Researcher: A phenylalanine, one of an adjacent pair, marks a helical site on our target, a phage head-tail connector protein from Bacillaceae.

The target sequence is: MMSMSLEELKLRLKMAKDDTSQDEYLTLTLEDVLDYIKVDCNQEFEEGLPSAVKMAAAKIIRSLQENSNVASQSLGDMSKSFFEGATMKEAKNLYRPFVKPKGRFL

The starting minibinder, 78 residues long, is: SEELEEDAALLRRLQQMERQEMQQYQQKIQAVLDAGDDDAEERAEDLRQEMRVTRLIFRQEIRRTQMIMRRRAAALQQ

Computed backbone of the complex, before any changes:
Amino acid sequence: MMSMSLEELKLRLKMAKDDTSQDEYLTLTLEDVLDYIKVDCNQEFEEGLPSAVKMAAAKIIRSLQENSNVASQSLGDMSKSFFEGATMKEAKNLYRPFVKPKGRFL
Amino acid sequence: SEELEEDAALLRRLQQMERQEMQQYQQKIQAVLDAGDDDAEERAEDLRQEMRVTRLIFRQEIRRTQMIMRRRAAALQQ
């Protein structure tokens, strides 16, 4: 399965290659974000991730990093604000051309 | 250590909050579909999108907490 490498993600986040302090977190978060985009696009991108999808993933991850210190009591409110916010809107606009129609069958 | 116990408690709270939020979304989605208004499918899809973003936010915080716990556990073994 084609994916975005951790090295490529770091480049898009403007992180140094030798900065390994967040490697585990970034690897798992990238997996989660790409899974989110694949579900939202209703496709697996078997021929490779388009650049716009990679840009959308990086944009979402950057925003998640910037908002990660929120108190646990307000995470529900933060997630609703994140869903309605400009970053998610911009990310969805980047991958919208790759959204495939959902089946009407089952 | 007290710090690890606090981390573990936070992790359990985050997981519980995520489950509660997912259950609430499932209930809202079912209620919208059961009401059967003309826009029920559109409204349900919007709720599913919000649910997926909510899960992403909670998963991110859970992974961060797990990473902190692993670092603390490793430091205690040195």

What kind of evidence do we have?

Modeller: The structures and binding outcomes are all computational estimates, and none has been measured. Each variant is compared with the parent sequence, meaning the best design so far.

Researcher: What does L56→W + R59→H do in the binder's second helix?

Modeller: It ranks lower. An indole replaces leucine and a positive charge is largely lost, but neither design has a reliable placement on the target, so contacts cannot explain the result.

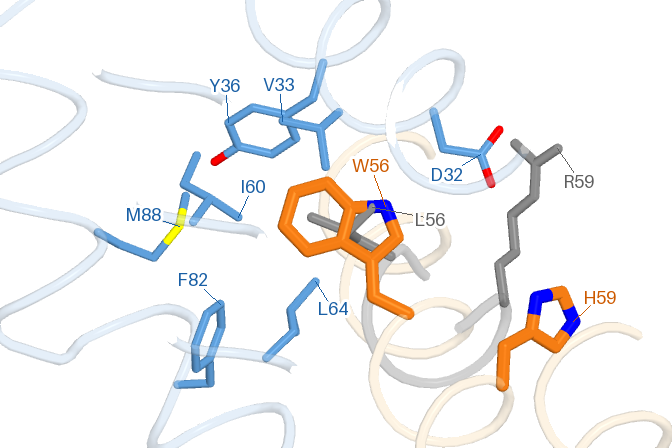
L56→W + R59→H, with old side chains gray, new ones orange, and target residues including D32, Y36 and L64 blue. Only one of the repeated predictions is pictured each time, with dashes for its possible hydrogen bonds; only those that persist from model to model count as bonds in the text.

Researcher: And T54→Q + F58→W, on the same helix?

Modeller: The rank is about the same. Both side chains grow, and the binding position remains uncertain.

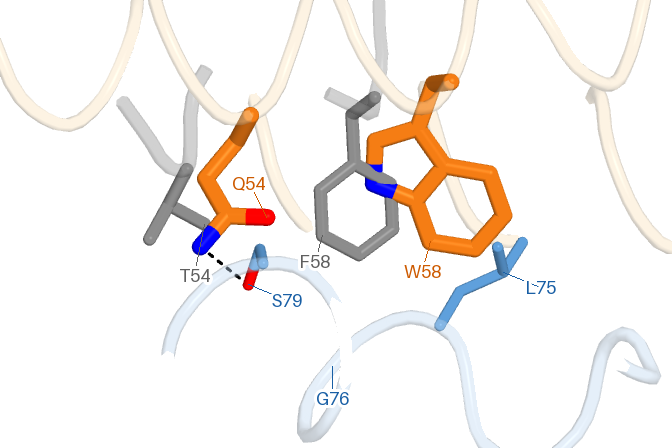
T54→Q + F58→W with target L75, G76 and S79.

Researcher: What about E45→D, earlier in that helix?

Modeller: Predicted binding is essentially unchanged. The side chain shortens and keeps its charge, with no dependable contacts to compare.

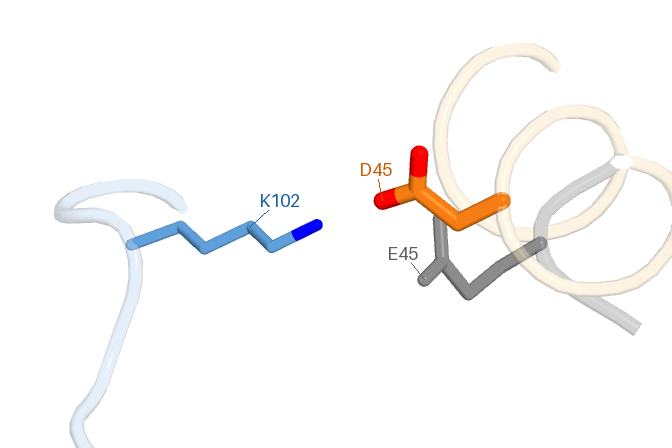
E45→D with target K102.

Researcher: How does R52→F fare, also in the second helix?

Modeller: It ranks level with the parent sequence. Trading a positive charge for an aromatic ring leaves the docking unresolved.

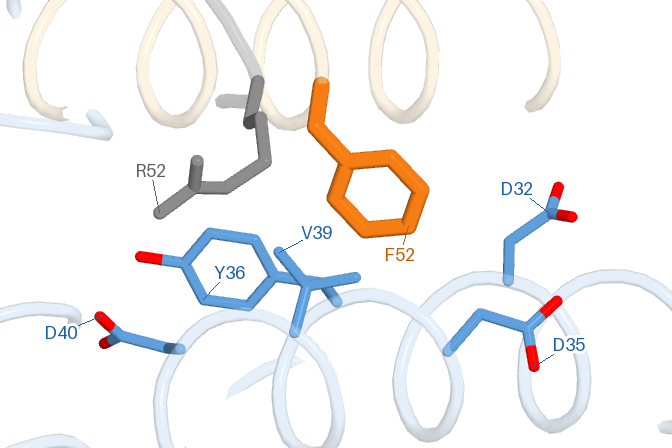
R52→F with target Y36, V39 and D40.

Researcher: And R52→E + L56→F?

Modeller: That is less likely to bind, by the model. It combines a charge reversal with a bulkier hydrophobic residue, without a trustworthy structure to show which matters.

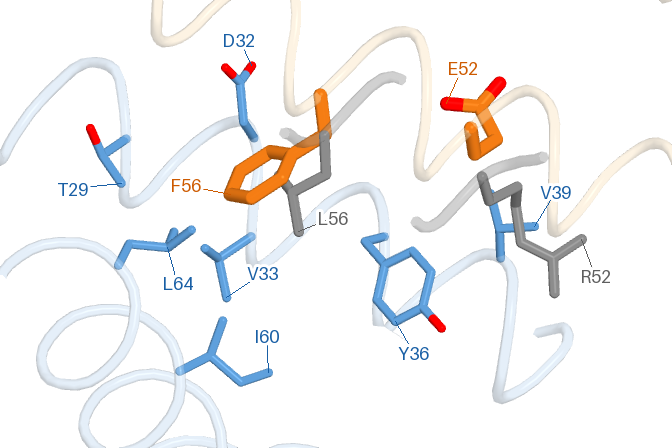
R52→E + L56→F with target D32, Y36 and V39.

Researcher: What of R13→L + I57→T, one in each helix?

Modeller: It ranks lower. The first helix loses a charge and the second gains a hydroxyl, but any target partners are uncertain.

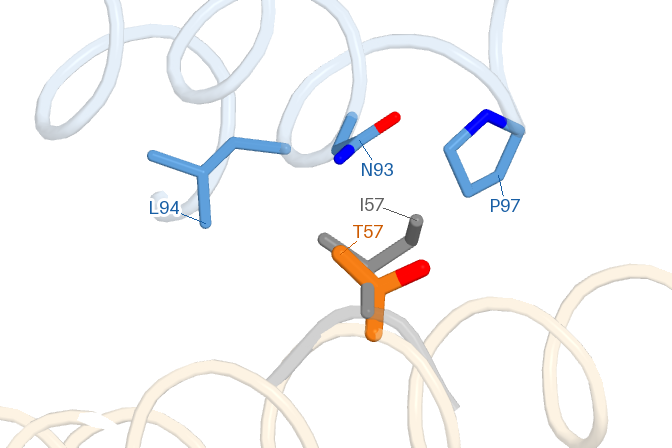
I57→T with target N93, L94 and P97, the old binder overlaid on the new pose.

Researcher: What happens with R52→E + V53→I?

Modeller: Predicted binding is weaker. Both variants containing R52→E fall, which may implicate the charge reversal, though it never appears alone and neither docks convincingly.

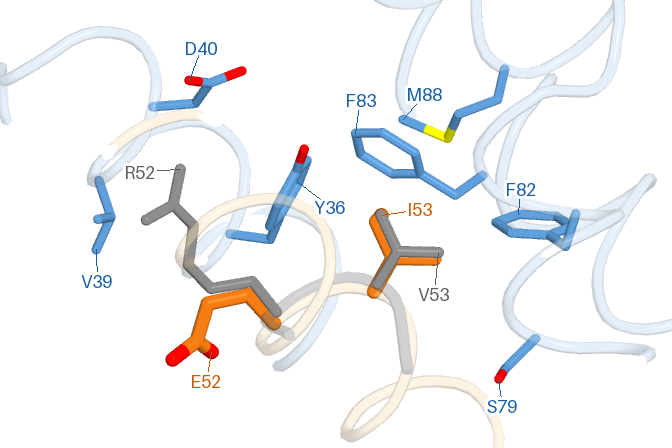
R52→E + V53→I with target Y36, D40 and F83.

Researcher: And I57→N + R63→K, in the second helix?

Modeller: This ranks lower. As with threonine, a polar residue at binder position 57 accompanies a drop, but the second change and uncertain placement leave the cause open.

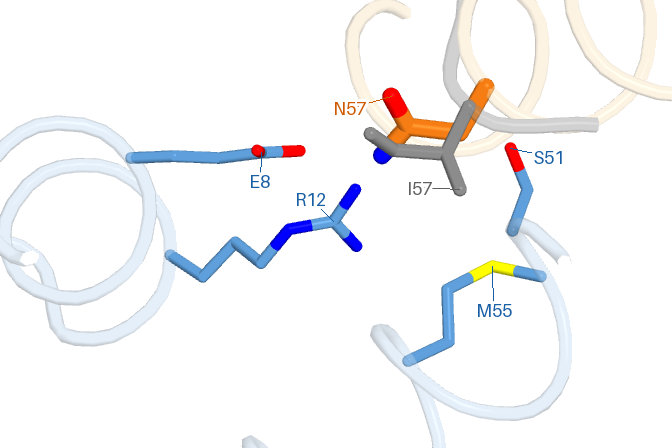
I57→N with target E8, R12, S51 and M55, the old binder overlaid on the new pose.

Researcher: How about E61→D + R70→T, further along?

Modeller: The model makes it less likely to bind. Both side chains shorten and a positive charge goes, with no settled interface to interpret.

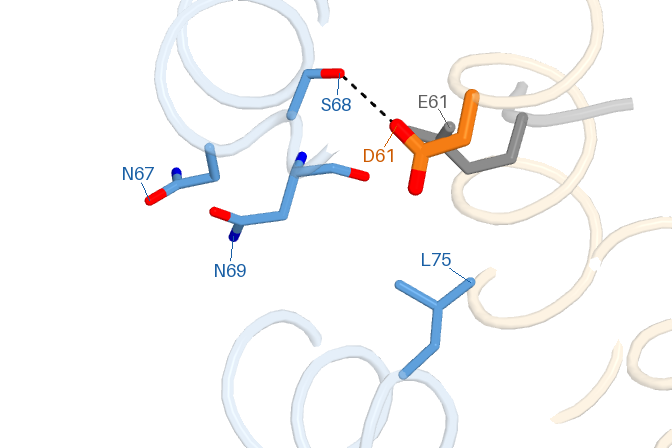
E61→D with target S68, N69 and L75.

Researcher: And R13→F + V53→A?

Modeller: It ranks lower, so the starting design is still the parent sequence. The first helix gains a ring and the second loses hydrophobic bulk, again without reliable contacts.

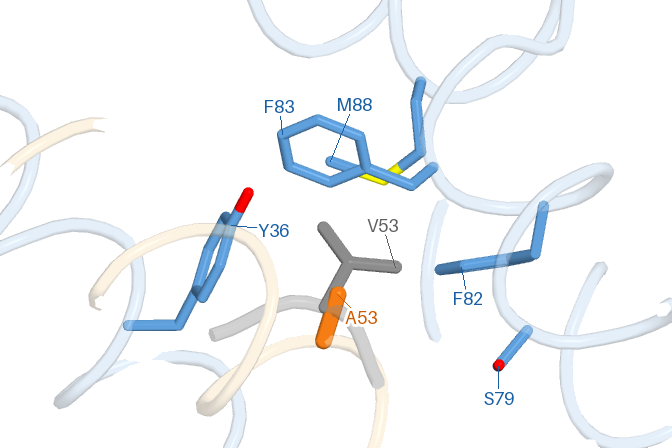
V53→A with target Y36, F82 and F83.

Researcher: What does M67→I do, late in the second helix?

Modeller: Predicted binding is far stronger, and this becomes the parent sequence. The binder now has a well-defined placement, with its I67 resting against target E24 and Y25. Isoleucine is branched and less flexible than methionine, so it plausibly offers the tyrosine ring a firmer surface. That is an inference, since methionine's contacts are unknown.

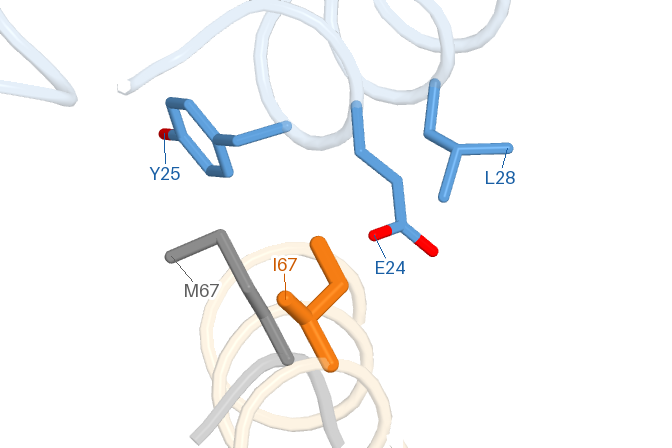
M67→I with target E24, Y25 and L28.

Researcher: On that background, what about T54→I?

Modeller: It ranks lower. Binder T54 both touches target S79 and hydrogen-bonds to it. Isoleucine keeps the contact but has no hydroxyl for the bond, suggesting that a small polar residue suits this serine. Binder R63 also loses its packing against target D32.

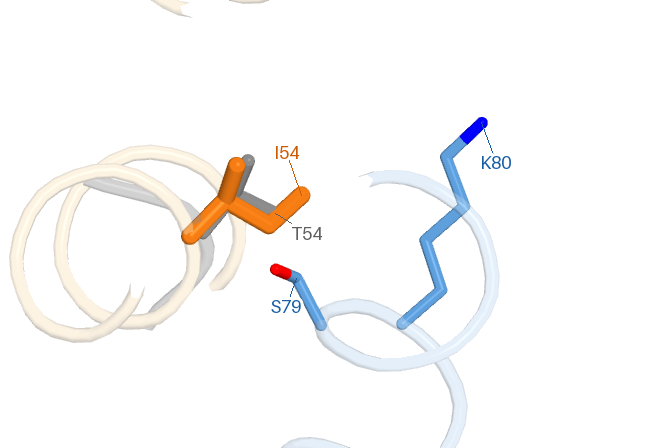
T54→I with target S79 and K80.

Researcher: And D46→Y + Q49→R, early in the second helix?

Modeller: The pair ranks higher, and both are carried forward. Binder D46 only grazes target F83, whereas Y46 lies against it. Binder R49 keeps glutamine's contact with F83, but gives up hydrogen bonds to target Y36 and D40 and sits near the like-charged target K92.

Elsewhere, binder Q60 gains contact with target Y25, while binder L14 leaves target S72 and binder T54 loses its bond to S79. Aromatic packing on F83 may outweigh those losses, though neither change is isolated.

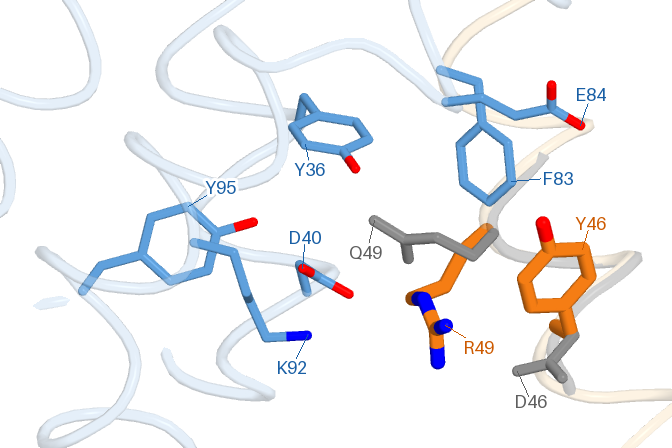
D46→Y + Q49→R with target Y36, D40, F83 and K92.

Researcher: What comes of L56→W + F58→Y?

Modeller: Predicted binding is far weaker. Binder L56 sits against target D32, V33 and L64; tryptophan reaches those plus Y36, I60, F82 and M88. Binder position 58 touches target L75 with either ring. Despite some new packing elsewhere, binder R52 loses target V39 and its salt bridge to D40, and binder V53 loses target Y36. The indole may be displacing its neighbours, so touching more residues need not mean a better fit.

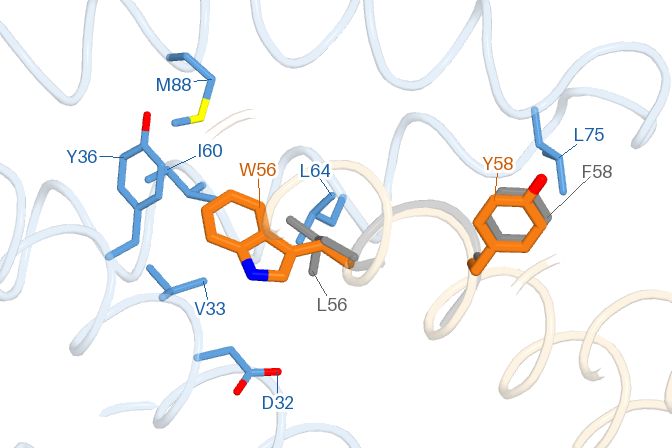
L56→W + F58→Y with target V33, Y36, L64 and L75, the old binder overlaid on the new pose.

Researcher: And V53→F + Q60→A, in the middle of that helix?

Modeller: This is more likely to bind, by the model, and becomes the parent sequence. Binder V53 touches target Y36 and F83; phenylalanine keeps both and adds F82 and M88, apparently filling a largely aromatic hollow. Binder A60 retains target Y25 but gives up glutamine's packing and backbone hydrogen bond with target L64.

Binder Y46 gains a hydrogen bond to target E84, and binder R49 gains a backbone bond to target Y36 while leaving K92. Against that, binder R64 loses its bond to the target L64 backbone, and binder E50 nears the like-charged E84. The new ring is an appealing explanation, but alanine may also contribute.

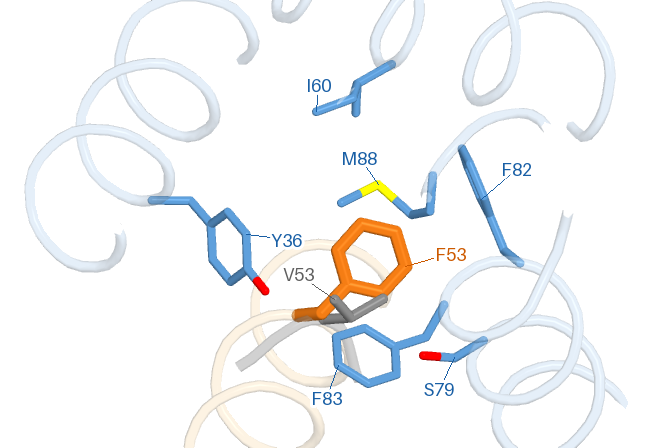
V53→F with target Y36, F82, F83 and M88.

Researcher: What does E50→R do, a turn away from binder F53?

Modeller: It ranks lower. Arginine keeps the contact with target F83 and forms a salt bridge with E84, but also lies against the positive target K80. Binder L56 loses target L64 as well. With opposite charges nearby, the reversal may simply exchange one repulsion for another.

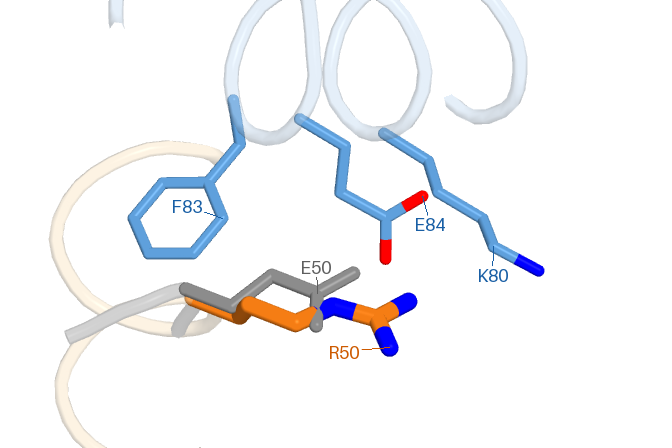
E50→R with target K80, F83 and E84.

Researcher: How about M17→E + F58→N, across both helices?

Modeller: Predicted binding weakens. Binder M17 rests on target S72 and Q73, whereas glutamate moves to S74 and L75, bonding to the latter's backbone. Binder N58 keeps target L75 but loses G76. The first helix gains other contacts, yet binder Y46 and R49 lose their bonds to target E84 and Y36, and binder L56 loses target L64. Making both hydrophobic residues polar may shift the binder off its main interface.

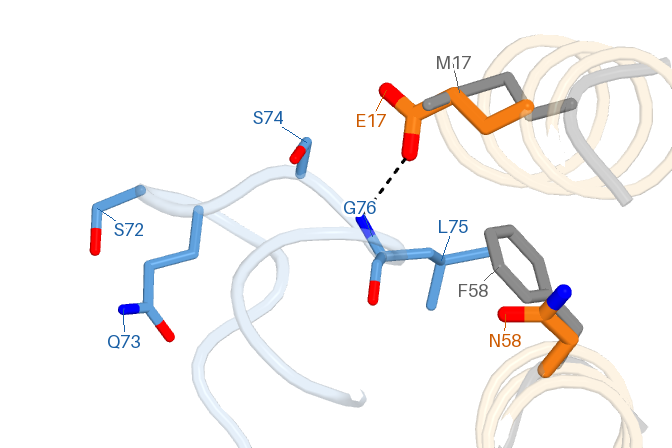
M17→E + F58→N with target S72, Q73, S74, L75 and G76.

Researcher: And L10→M + R71→N, near the binder's two ends?

Modeller: The rank is about the same, so neither is kept. Either residue at binder position 10 only brushes target S72. Binder R71 hydrogen-bonds to the backbone of target S21, while asparagine makes no lasting contact, suggesting that this peripheral bond is dispensable.

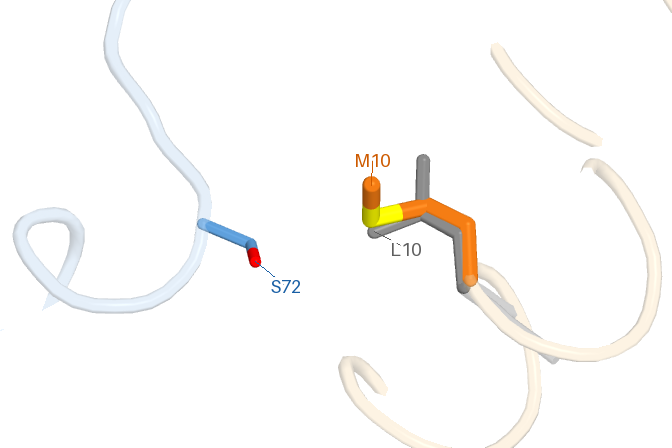
L10→M with target S72.

Researcher: Which design ranks highest overall?

Modeller: The one carrying D46→Y + Q49→R + V53→F + Q60→A + M67→I. Its predicted binding is far stronger than the start's, and its interface is modelled with confidence.

Its sequence is: SEELEEDAALLRRLQQMERQEMQQYQQKIQAVLDAGDDDAEERAEYLRREMRFTRLIFRAEIRRTQIIMRRRAAALQQ

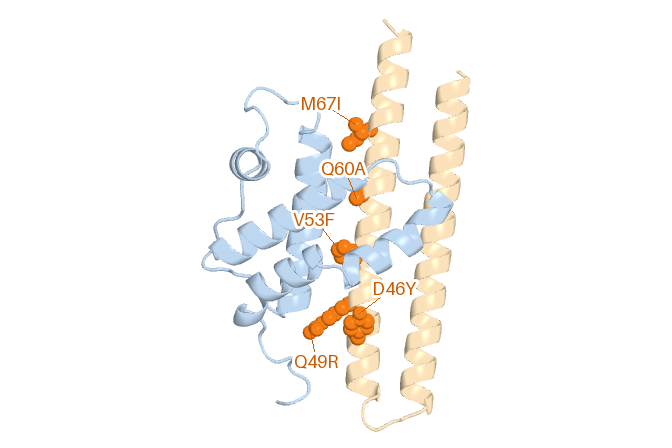
The final complex, with the target pale blue, the binder pale orange, and side chains that differ from the start as orange spheres.

Researcher: So what does this target want from a binder?

Modeller: The predictions favor a long helix with a hydrophobic face. Isoleucine at binder position 67, against target E24 and Y25, has the clearest support, since it improves the rank by itself. Aromatic residues at binder positions 46 and 53 suit the patch around target F83, though each arrives with another change. Between these ends, binder L56, I57 and F58 cover a surface including target V33, L64 and L75, and alanine suffices at position 60. From the first helix, L14 and M17 lean on target S72.

Polar contacts line that face in the final model. Binder T54 hydrogen-bonds to target S79, and binder arginines pair with target acids: R49 and R52 with D40, R59 and R63 with D32, and R70 with E24.

In the binder, the predictions disfavor isoleucine at 54 and arginine at 50. More tentatively, because the evidence comes from paired changes, they disfavor aromatic bulk at 56, glutamate at 52, and polar replacements at 17, 57 and 58.